Designing a nanobody against dephospho-CoA kinase

A glutamate stands out on one face of dephospho-CoA kinase from Pseudomonadota, its negative charge set on a helix among nonpolar neighbors. The binder addressing this face is a 119-residue nanobody. All structures and outcomes here come from a structure prediction model, and real binding may differ.

Target sequence: MAVTVVGLTGGLASGKSTVERMLAEAGWVVCDADRAARAVVAPGSAGLAALVAAFGADILHPDGGLDRAKLREMLIQSPQVQAQVEAILHPLIFAFEEALIAAAAKANPDTLVVRSAPLMIEAGSHTRCHTLVVVDVDEERAVRRAVARGMDETQARGLLARQMGLAEKRLHADLVIDNRGGLEALRRQVEGLIARFAPD

Starting nanobody: QVQLVESGGGLVQPGGSLRLSCAASGSISNIARVGWYRQAPGEQRESVASMYLSGPSYYADSVKGRFTISRDNAKNTVALQMNSLKPEDTAVYYCHAQKYVFGFLLGYWGQGTQVTVSS

In silico complex, binder last:
């Protein structure tokens, strides 16, 4: 009856999006928090219109899209802005995700859902999932992968220092996917996760 | 406007104790994650201890059993009790608070307080 929701999180260059793709290929419904947040404030959306009504058009880039850097500055300086943004966006994100799940459940009543977010533990939303999965890679591999993608090493290490470390993330995890190996090692672990939630 | 102000640092002998305190300004109404970080000269800033409103508190392996993080929600303060101090604990200690708002992780840092454990 109730849809089982698995939480999926991971830090810089952990491979979370690769795990997402593998779960989607297995028929799981992916609720990607970054995608939902962008959709509800996309140009022409009710969410963006409501933000403009609340804060004025100065929160927009010239192309009409939301200037996220400007909004972040406003949020960091004002608890009142934080409350207004939460009141506007929370119901829209909830409705977006519910519609996605409902459509999938209509097509397949046994649907499993993965809710994926890079900051799930920091947001506290991990406590609302049936199971929290952390995709994990050690800091040195994370830096190497980020540098291989063109990031400066000092920048990569700075970003890692700002995020929750591996040991702290593991404290919250029900399951850990170890992405220190190659793609095939990752696939085997994802297959194990899928098997854990397979119907009897 | 969010300010975090640390106090309680100083010079202490090995084996001694200090209690750090961090007062948050009244402009933060909810702090989901609070913690202490430290940075020794030439090192990167590292997490020492953290806690959420609920769930387990985190401690770095190097301080586990010696340090205790706590918070007083009525006074909007965070404390770090540091016992059995070692020269390796010498660092600037920073109070840190985090709040998540729909895709934004808002972070606030104190100015730091020096802890020196002389050997």
């Amino acid at each position: 009856m109730a849809v089982t929701v698995v939480g999926l999180t991971g830090g810089l260059a952990s491979g979370k999006s690769t795990v997402e793709r593998m779960l989607a290929e297995a028929g799981w419904v992916v609720c990607d928090a970054d995608r939902a947040a962008r959709a509800v404030v996309a140009p022409g959306s009710a969410g963006l219109a409501a933000l403009v009504a609340a804060f004025g058009a100065d929160i927009l880039h010239p192309d009409g899209g939301l200037d996220r850097a400007k909004l972040r500055e406003m949020l960091i300086q004002s608890p009142q802005v934080q409350a207004q943004v939460e009141a506007i966006l929370h119901p829209l994100i909830f409705a977006f995700e519910e519609a996605l799940i409902a459509a999938a459940a209509k097509a397949n009543p046994d649907t499993l859902v993965v809710r994926s977010a890079p900051l799930m533990i920091e947001a506290g939303s991990h406590t609302r999932c049936h199971t929290l999965v952390v995709v994990d890679v050690d800091e040195e591999r994370a830096v190497r992968r980020a540098v291989a993608r063109g990031m400066d090493e000092t920048q990569a290490r700075g970003l890692l220092a700002r995020q929750m470390g591996l040991a702290e993330k593991r404290l919250h995890a029900d399951l850990v996917i170890d992405n220190r190996g190659g793609l095939e090692a990752l696939r085997r672990q994802v297959e194990g996760l899928i098997a854990r939630f397979a119907p009897d | 406007q969010v300010q975090l102000v640390e106090s309680g640092g100083g010079l202490v002998q090995p084996g001694g104790s200090l209690r750090l305190s961090c007062a948050a300004s009244g402009s933060i109404s909810n702090i989901a994650r609070v913690g202490w970080y430290r940075q020794a000269p030439g090192e990167q800033r590292e997490s020492v201890a953290s806690m959420y409103l609920s769930g387990p508190s985190y401690y770095a392996d190097s301080v586990k059993g010696r340090f205790t993080i706590s918070r007083d929600n009525a006074k909007n303060t965070v404390a770090l009790q540091m016992n059995s101090l070692k020269p390796e604990d010498t660092a600037v200690y920073y109070c840190h608070a985090q709040k998540y708002v729909f895709g934004f992780l808002l972070g606030y840092w104190g100015q730091g307080t020096q802890v020196t454990v002389s050997s």

Residues are numbered sequentially along each chain, with no antibody numbering scheme. That glutamate is the target's Glu168, met by the nanobody's CDR1 and CDR2 loops, while CDR3 lies against helices bearing the target's Leu75 and Leu89. Each design is compared with the parent, the best design up to that point.

Problem. Ser27, in the binder's CDR1, has no steady contact with the target. What does tryptophan in its place do?

Solution. The calculation favors it, and Trp27 enters the parent. The tryptophan makes no steady contact either, although the backbone of the binder's Gly103 gains a hydrogen bond to the target's Arg68. Any benefit may be indirect.

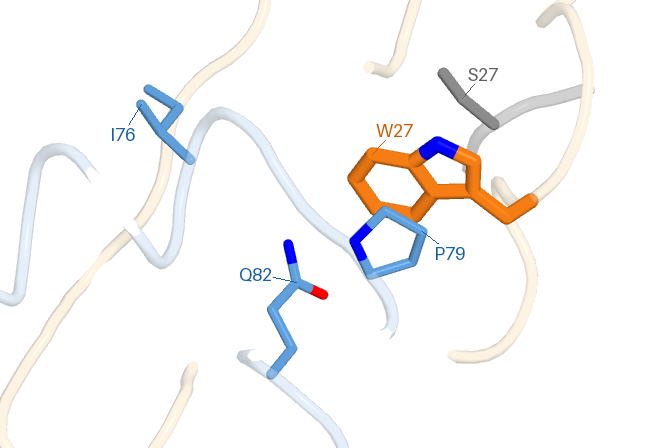
Tryptophan in place of Ser27 near the target's Ile76, Pro79 and Gln82, with the old side chain gray, the new one orange and target residues blue. The close-ups each come from a single predicted structure, whose polar contacts are dashed; the text follows the consensus of the predictions, so the two can differ.

Problem. Phe102 in CDR3 packs against the target's Glu86, Leu89, His90 and Ile93. How does glutamate fare there?

Solution. It scores far below the parent, and the model cannot place the binder with confidence. A charge beside leucine and isoleucine, and near another glutamate, probably makes a poor replacement for a nonpolar ring.

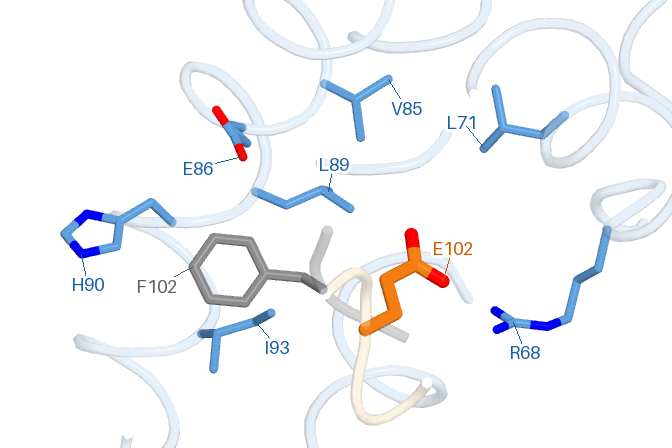
Glutamate in place of Phe102, overlaid on the parent's pose, with the target's Glu86, Leu89, His90 and Ile93.

Problem. Arg33 in CDR1 rests against the target's Glu168 and forms a salt bridge with it. What follows from tyrosine in place of Arg33?

Solution. The substitution is strongly disfavored by the calculation, and no reliable pose emerges. Tyrosine can donate a hydrogen bond but lacks the positive charge, which is probably what the glutamate needs.

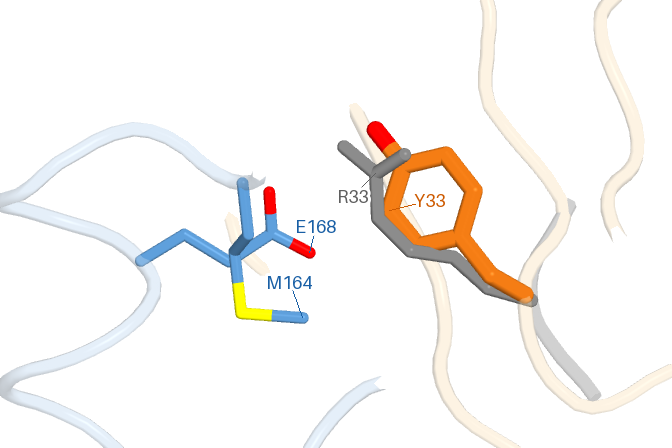
Tyrosine in place of Arg33, overlaid on the parent's pose, with the target's Met164 and Glu168.

Problem. Suppose the same salt-bridging Arg33 gives way to a small residue, serine. What then?

Solution. This is computed to be highly unfavorable, again with an uncertain pose. Serine has neither charge nor reach, so tyrosine's bulk is unlikely to be the whole explanation.

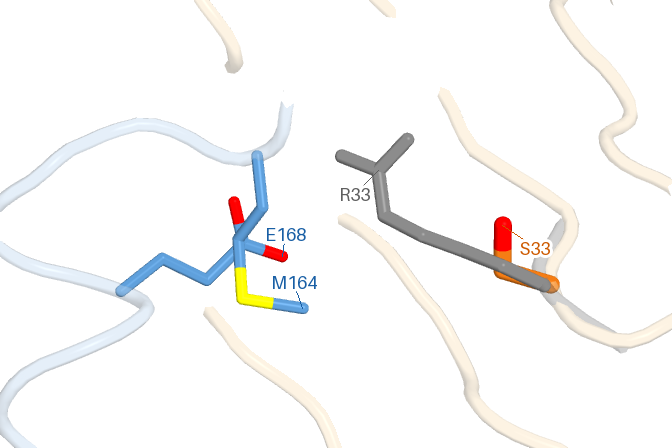
Serine in place of Arg33, with the target's Met164 and Glu168.

Problem. And with asparagine in place of Arg33, the partner of the target's Glu168?

Solution. The design falls far below the parent, with no dependable placement. Aromatic, small and amide replacements all give up the positive charge, which points to the salt bridge as an anchor.

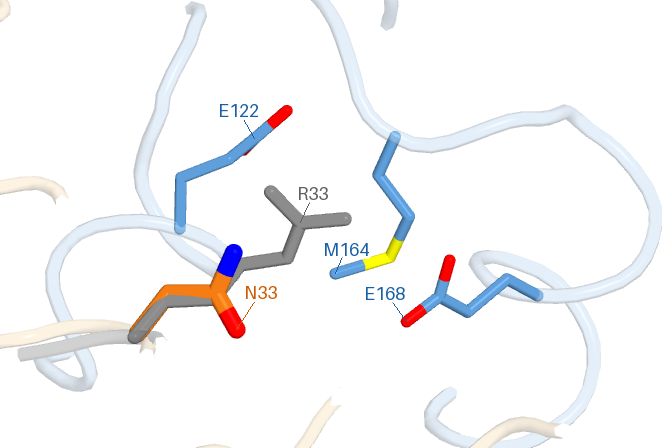
Asparagine in place of Arg33, with the target's Glu122, Met164 and Glu168.

Problem. Ser54 in CDR2 makes no lasting contact with the target. What is the effect of leucine there?

Solution. The calculation disfavors it. Leucine finds no steady partner either, so the contacts leave the result unexplained.

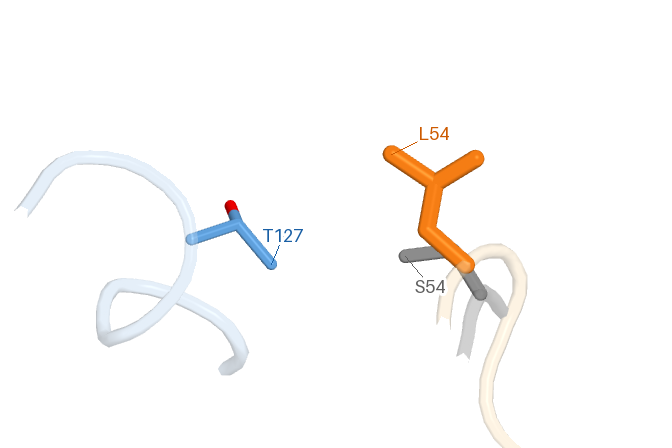
Leucine in place of Ser54, with the target's Thr127.

Problem. In CDR3, Tyr100 packs on the target's Leu119 and Ala123, Val101 on Leu75, Gln82 and Glu86, and Phe102 on Glu86, Leu89, His90 and Ile93. What happens with serine in place of Tyr100, tryptophan in place of Val101 and threonine in place of Phe102?

Solution. The combination scores far below the parent and yields no trustworthy pose. Removing the rings while enlarging the residue between them probably spoils the loop's fit, though no single substitution can be blamed.

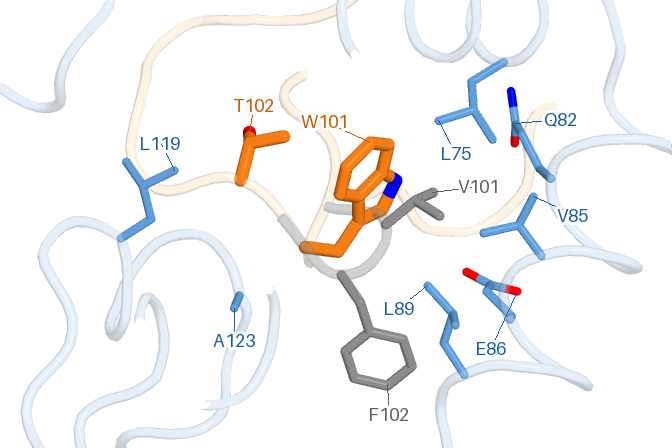
Tryptophan in place of Val101 and threonine in place of Phe102, overlaid on the parent's pose, with the target's Leu75, Gln82, Glu86 and Leu89.

Problem. Gly103 in CDR3 hydrogen-bonds through its backbone to the target's Arg68. How does glutamate compare?

Solution. It is strongly favored by the calculation, and Glu103 is carried forward. The new side chain forms a salt bridge with Arg68. The binder's Phe102 shifts from the target's Glu86 and His90 onto Ala37, Val41 and Leu71, while the binder's Leu105 loses a backbone hydrogen bond to Arg72. Both the charge pair and the ring's more nonpolar surroundings may contribute.

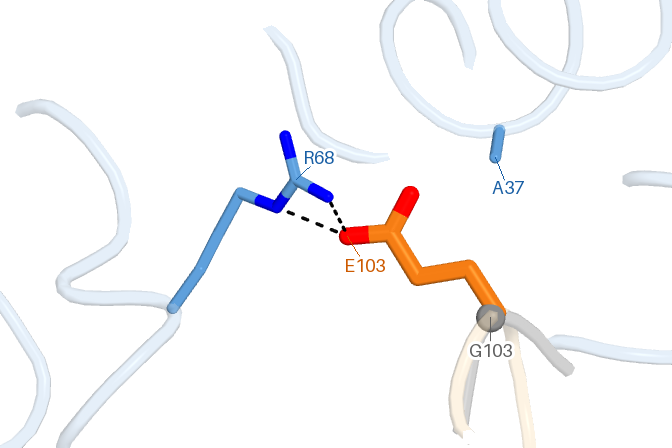
Glutamate in place of Gly103, with the target's Ala37 and Arg68.

Problem. Phe104 in CDR3 lies against the target's Arg68, Leu71, Arg72 and Leu75. What does isoleucine do in its place?

Solution. It is computed to be unfavorable. Isoleucine keeps only Arg72 and Leu75, and the binder's Lys99, Leu106 and Tyr108 also lose contacts. A flat ring probably covers the leucines and arginine stems better than a smaller, branched side chain.

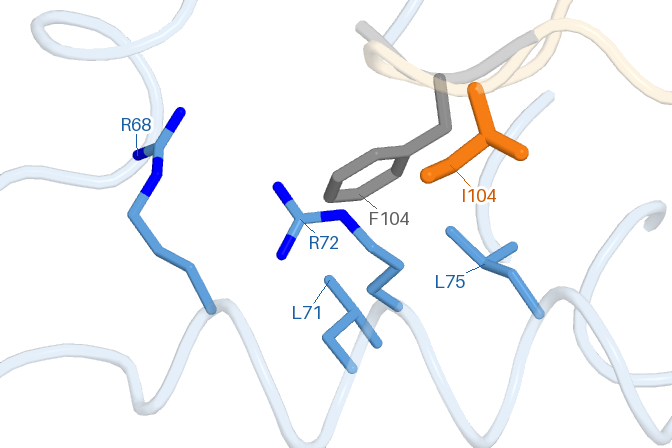
Isoleucine in place of Phe104, with the target's Arg68, Leu71, Arg72 and Leu75.

Problem. In CDR2, Ser57 grazes the target's Leu171, and Tyr58 packs on Ala167, Glu168 and Leu171. In CDR3, Lys99 bonds to the target's Gln82 and Glu86. What comes of alanine in place of Ser57, valine in place of Tyr58 and asparagine in place of Lys99?

Solution. The design scores below the parent. Ala57 has no steady contact, Val58 reaches only Leu171 and His172, and Asn99 keeps the Gln82 hydrogen bond without the Glu86 salt bridge. The binder's Ser50 loses its hydrogen bond to Glu168, and Tyr52 leaves the target's Ile121 and His172. Any of these losses could matter.

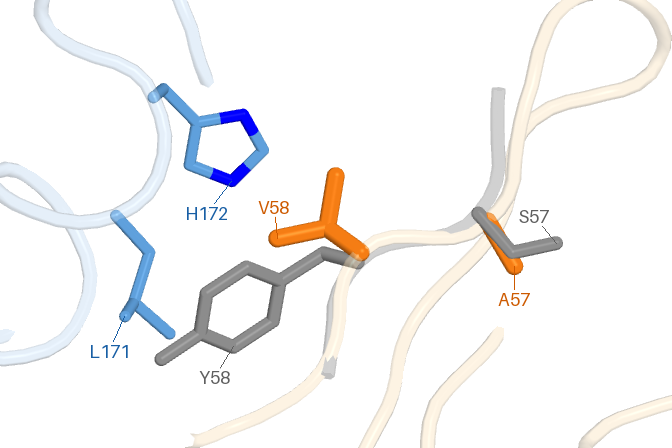
Valine in place of Tyr58 and alanine in place of Ser57, with the parent overlaid on the new pose beside the target's Leu171 and His172.

Problem. Gln98 in CDR3 only brushes the target's Arg162. How does proline fare there?

Solution. The calculation disfavors it heavily. Pro98 just reaches the target's Glu122. The binder's Arg33 and Tyr52 gain contacts, but Lys99 loses its salt bridge and Tyr108 its hydrogen bond to the backbone of the target's Ile76. Proline restricts the backbone and lacks an amide hydrogen, so it may distort the base of the loop.

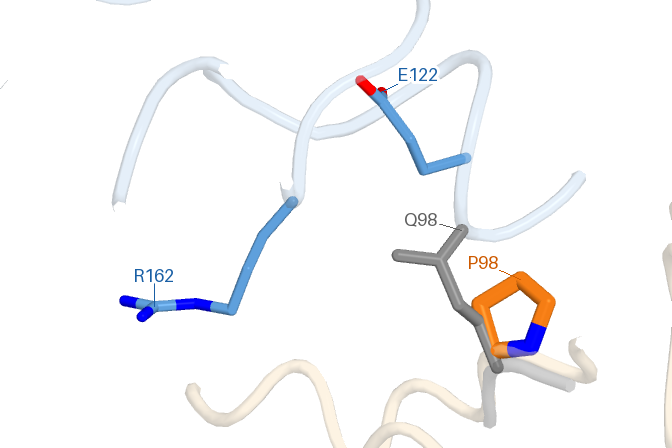
Proline in place of Gln98, with the target's Glu122 and Arg162.

Problem. Leu105 in CDR3 packs against the target's Leu119 and Glu122. What about histidine in its place?

Solution. This lands far below the parent. His105 makes only glancing contact with Arg72, Leu119 and Glu122, and the binder's Phe102 slips off the target's Leu71. A flat, polar ring seems ill suited to the space that leucine fills.

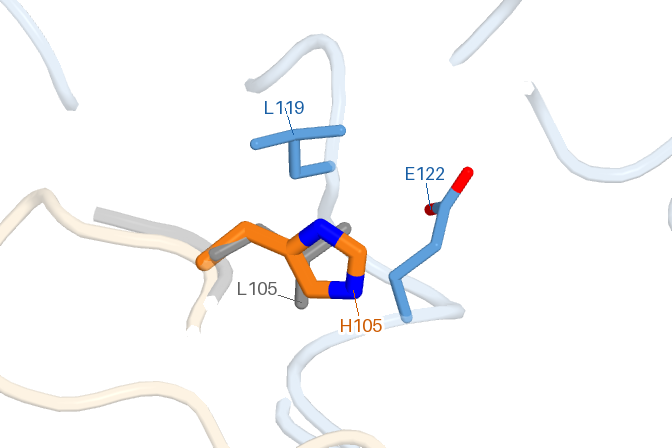
Histidine in place of Leu105, with the target's Leu119 and Glu122.

Problem. In the current parent, Trp27 lightly touches the target's Pro79. What does phenylalanine do there?

Solution. It scores about level with the parent, which is retained. Phe27 touches Pro79 just as lightly, suggesting that either ring serves at this edge.

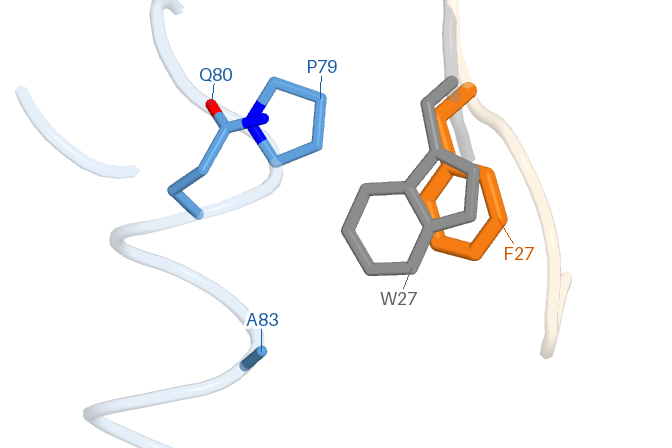
Phenylalanine in place of Trp27, with the target's Pro79, Gln80 and Ala83.

Problem. Tyr52 in CDR2 packs on the target's Ile121, Met164 and His172. Glu103 pairs with Arg68, and Tyr108 in CDR3 hydrogen-bonds to Gln82 and the Ile76 backbone. What results from phenylalanine in place of Tyr52 and glutamine in place of both Glu103 and Tyr108?

Solution. The calculation shows no clear preference, so the parent stays. Phe52 keeps the packing and adds the target's Glu122. Gln103 hydrogen-bonds to Asp34 and Arg68 and packs on Ala37, while Gln108 has no steady contact. Position 103 may not strictly need a charge, although gains and losses could be cancelling.

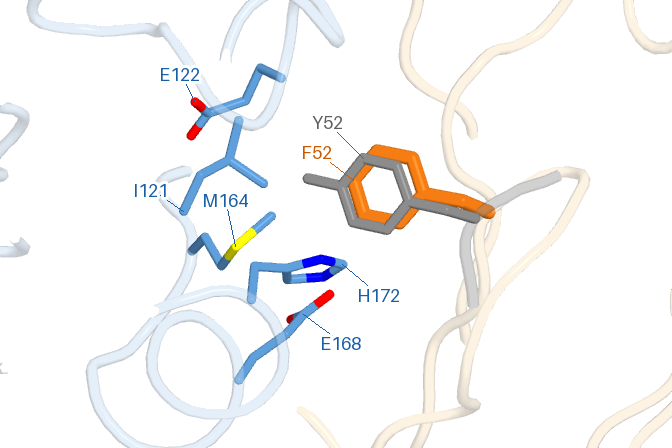
Phenylalanine in place of Tyr52, with the target's Ile121, Glu122, Met164 and His172.

Problem. Ala32 in CDR1 skims the target's Glu122. In CDR2, Tyr52 packs on Ile121, Met164 and His172, and Pro56 on Leu171. What happens with asparagine in place of Ala32, histidine in place of Tyr52 and valine in place of Pro56?

Solution. The set is computed to be highly favorable, and all three enter the parent. Asn32 hydrogen-bonds to the backbone of Glu122. His52 does the same with Ile121 and packs on Ile121 and His172, while Val56 covers Leu171 and His172. The binder's Leu106 gains the target's Ile76, and Lys99 loses its bond to Gln82. Pairing with the target's backbone plausibly helps, but the credit belongs to the group.

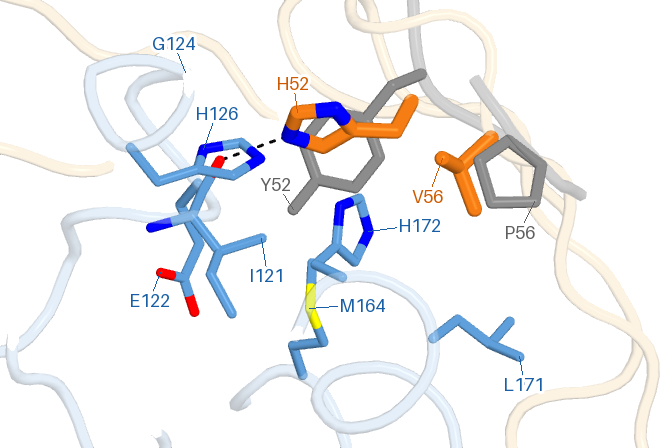
Histidine in place of Tyr52 and valine in place of Pro56, with the target's Ile121, Glu122, Leu171 and His172.

Problem. In CDR3, Tyr100 packs on the target's Leu119 and Ala123, Phe104 on Arg68, Leu71, Arg72 and Leu75, and Gly107 has no steady partner. What follows from valine in place of Tyr100, isoleucine in place of Phe104 and glutamate in place of Gly107?

Solution. The design scores about the same as the parent and is not adopted. Val100 packs on Glu122 and Ala123, Ile104 keeps only Arg72, and Glu107 makes no lasting contact. The binder's Glu103 loses its salt bridge and nears the like-charged Asp34 of the target, while Lys99 and Phe102 gain packing. Since isoleucine alone was disfavored earlier, something may compensate here, but the contacts do not establish what.

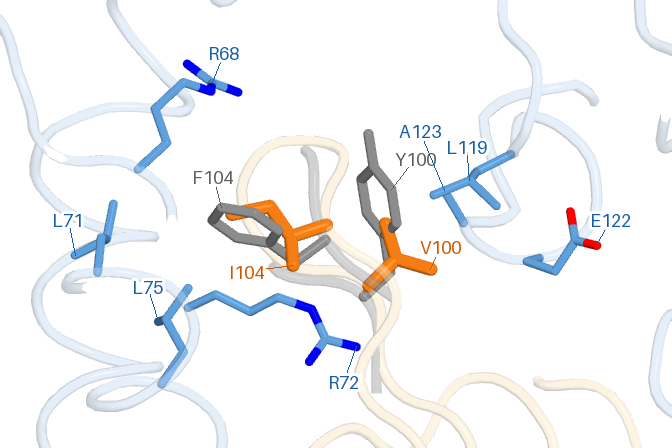
Isoleucine in place of Phe104 and valine in place of Tyr100, with the target's Arg72, Leu75, Glu122 and Ala123.

Problem. Lys99 forms a salt bridge with the target's Glu86. How does arginine compare?

Solution. It is neither favored nor disfavored, and lysine stays. Arg99 makes the same bridge, so either positive side chain appears to serve.

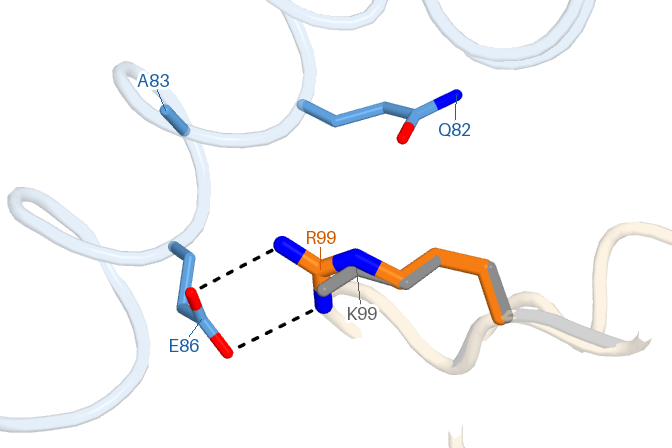
Arginine in place of Lys99, with the target's Gln82, Ala83 and Glu86.

Problem. Gln98 still makes faint contact with the target's Arg162. What does serine do in its place?

Solution. The result is essentially even, and the parent is kept. Ser98 has no steady contact, while the binder's framework Tyr37 packs on Arg162 and hydrogen-bonds to its backbone. The glutamine side chain seems dispensable, consistent with proline's cost arising in the backbone.

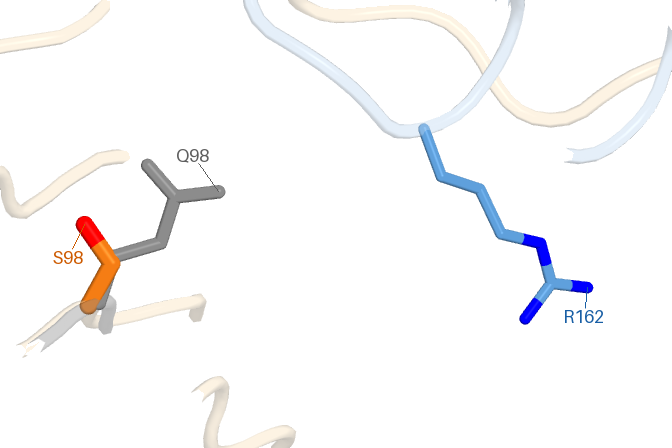
Serine in place of Gln98, with the target's Arg162.

The best design overall carries Trp27, Asn32, His52, Val56 and Glu103. It scores far above the starting nanobody, and its interface is predicted with confidence.

Final nanobody: QVQLVESGGGLVQPGGSLRLSCAASGWISNINRVGWYRQAPGEQRESVASMHLSGVSYYADSVKGRFTISRDNAKNTVALQMNSLKPEDTAVYYCHAQKYVFEFLLGYWGQGTQVTVSS

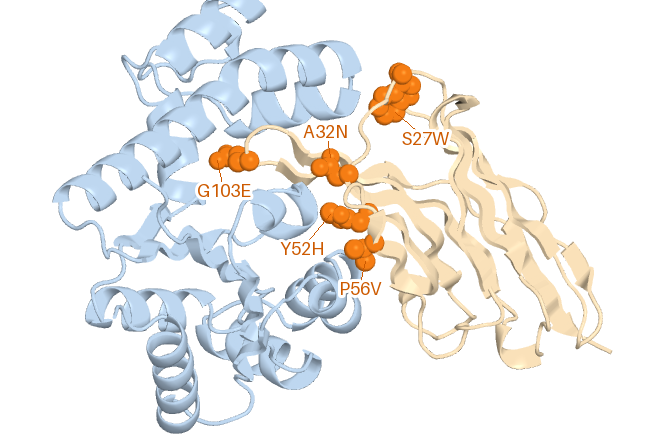
The final complex, with the target pale blue, the binder pale orange and the side chains that differ from the start as orange spheres.

What does this target want? The predictions favor arginine at binder position 33 facing the target's Glu168, with Ser50 and Tyr58 alongside. In CDR3 they favor nonpolar packing: Phe102 against the target's Val41, Leu71, Leu89 and Ile93, Phe104 across Leu71 and Leu75, and Leu105 against Leu119. Around that core they favor glutamate at binder position 103, or possibly glutamine, toward the target's Arg68, and accept lysine or arginine at 99 toward Glu86. The binder's Asn32, His52 and Val56 are favored as a set, bonding to the backbone of the target's Ile121 and Glu122 and covering Leu171 and His172. An aromatic ring suits binder position 27, for unclear reasons.

The predictions weigh most heavily against a neutral residue at binder position 33, glutamate at 102, histidine at 105, proline at 98 and replacing positions 100 to 102 together with serine, tryptophan and threonine. Less severely, they disfavor leucine at 54 and isoleucine on its own at 104.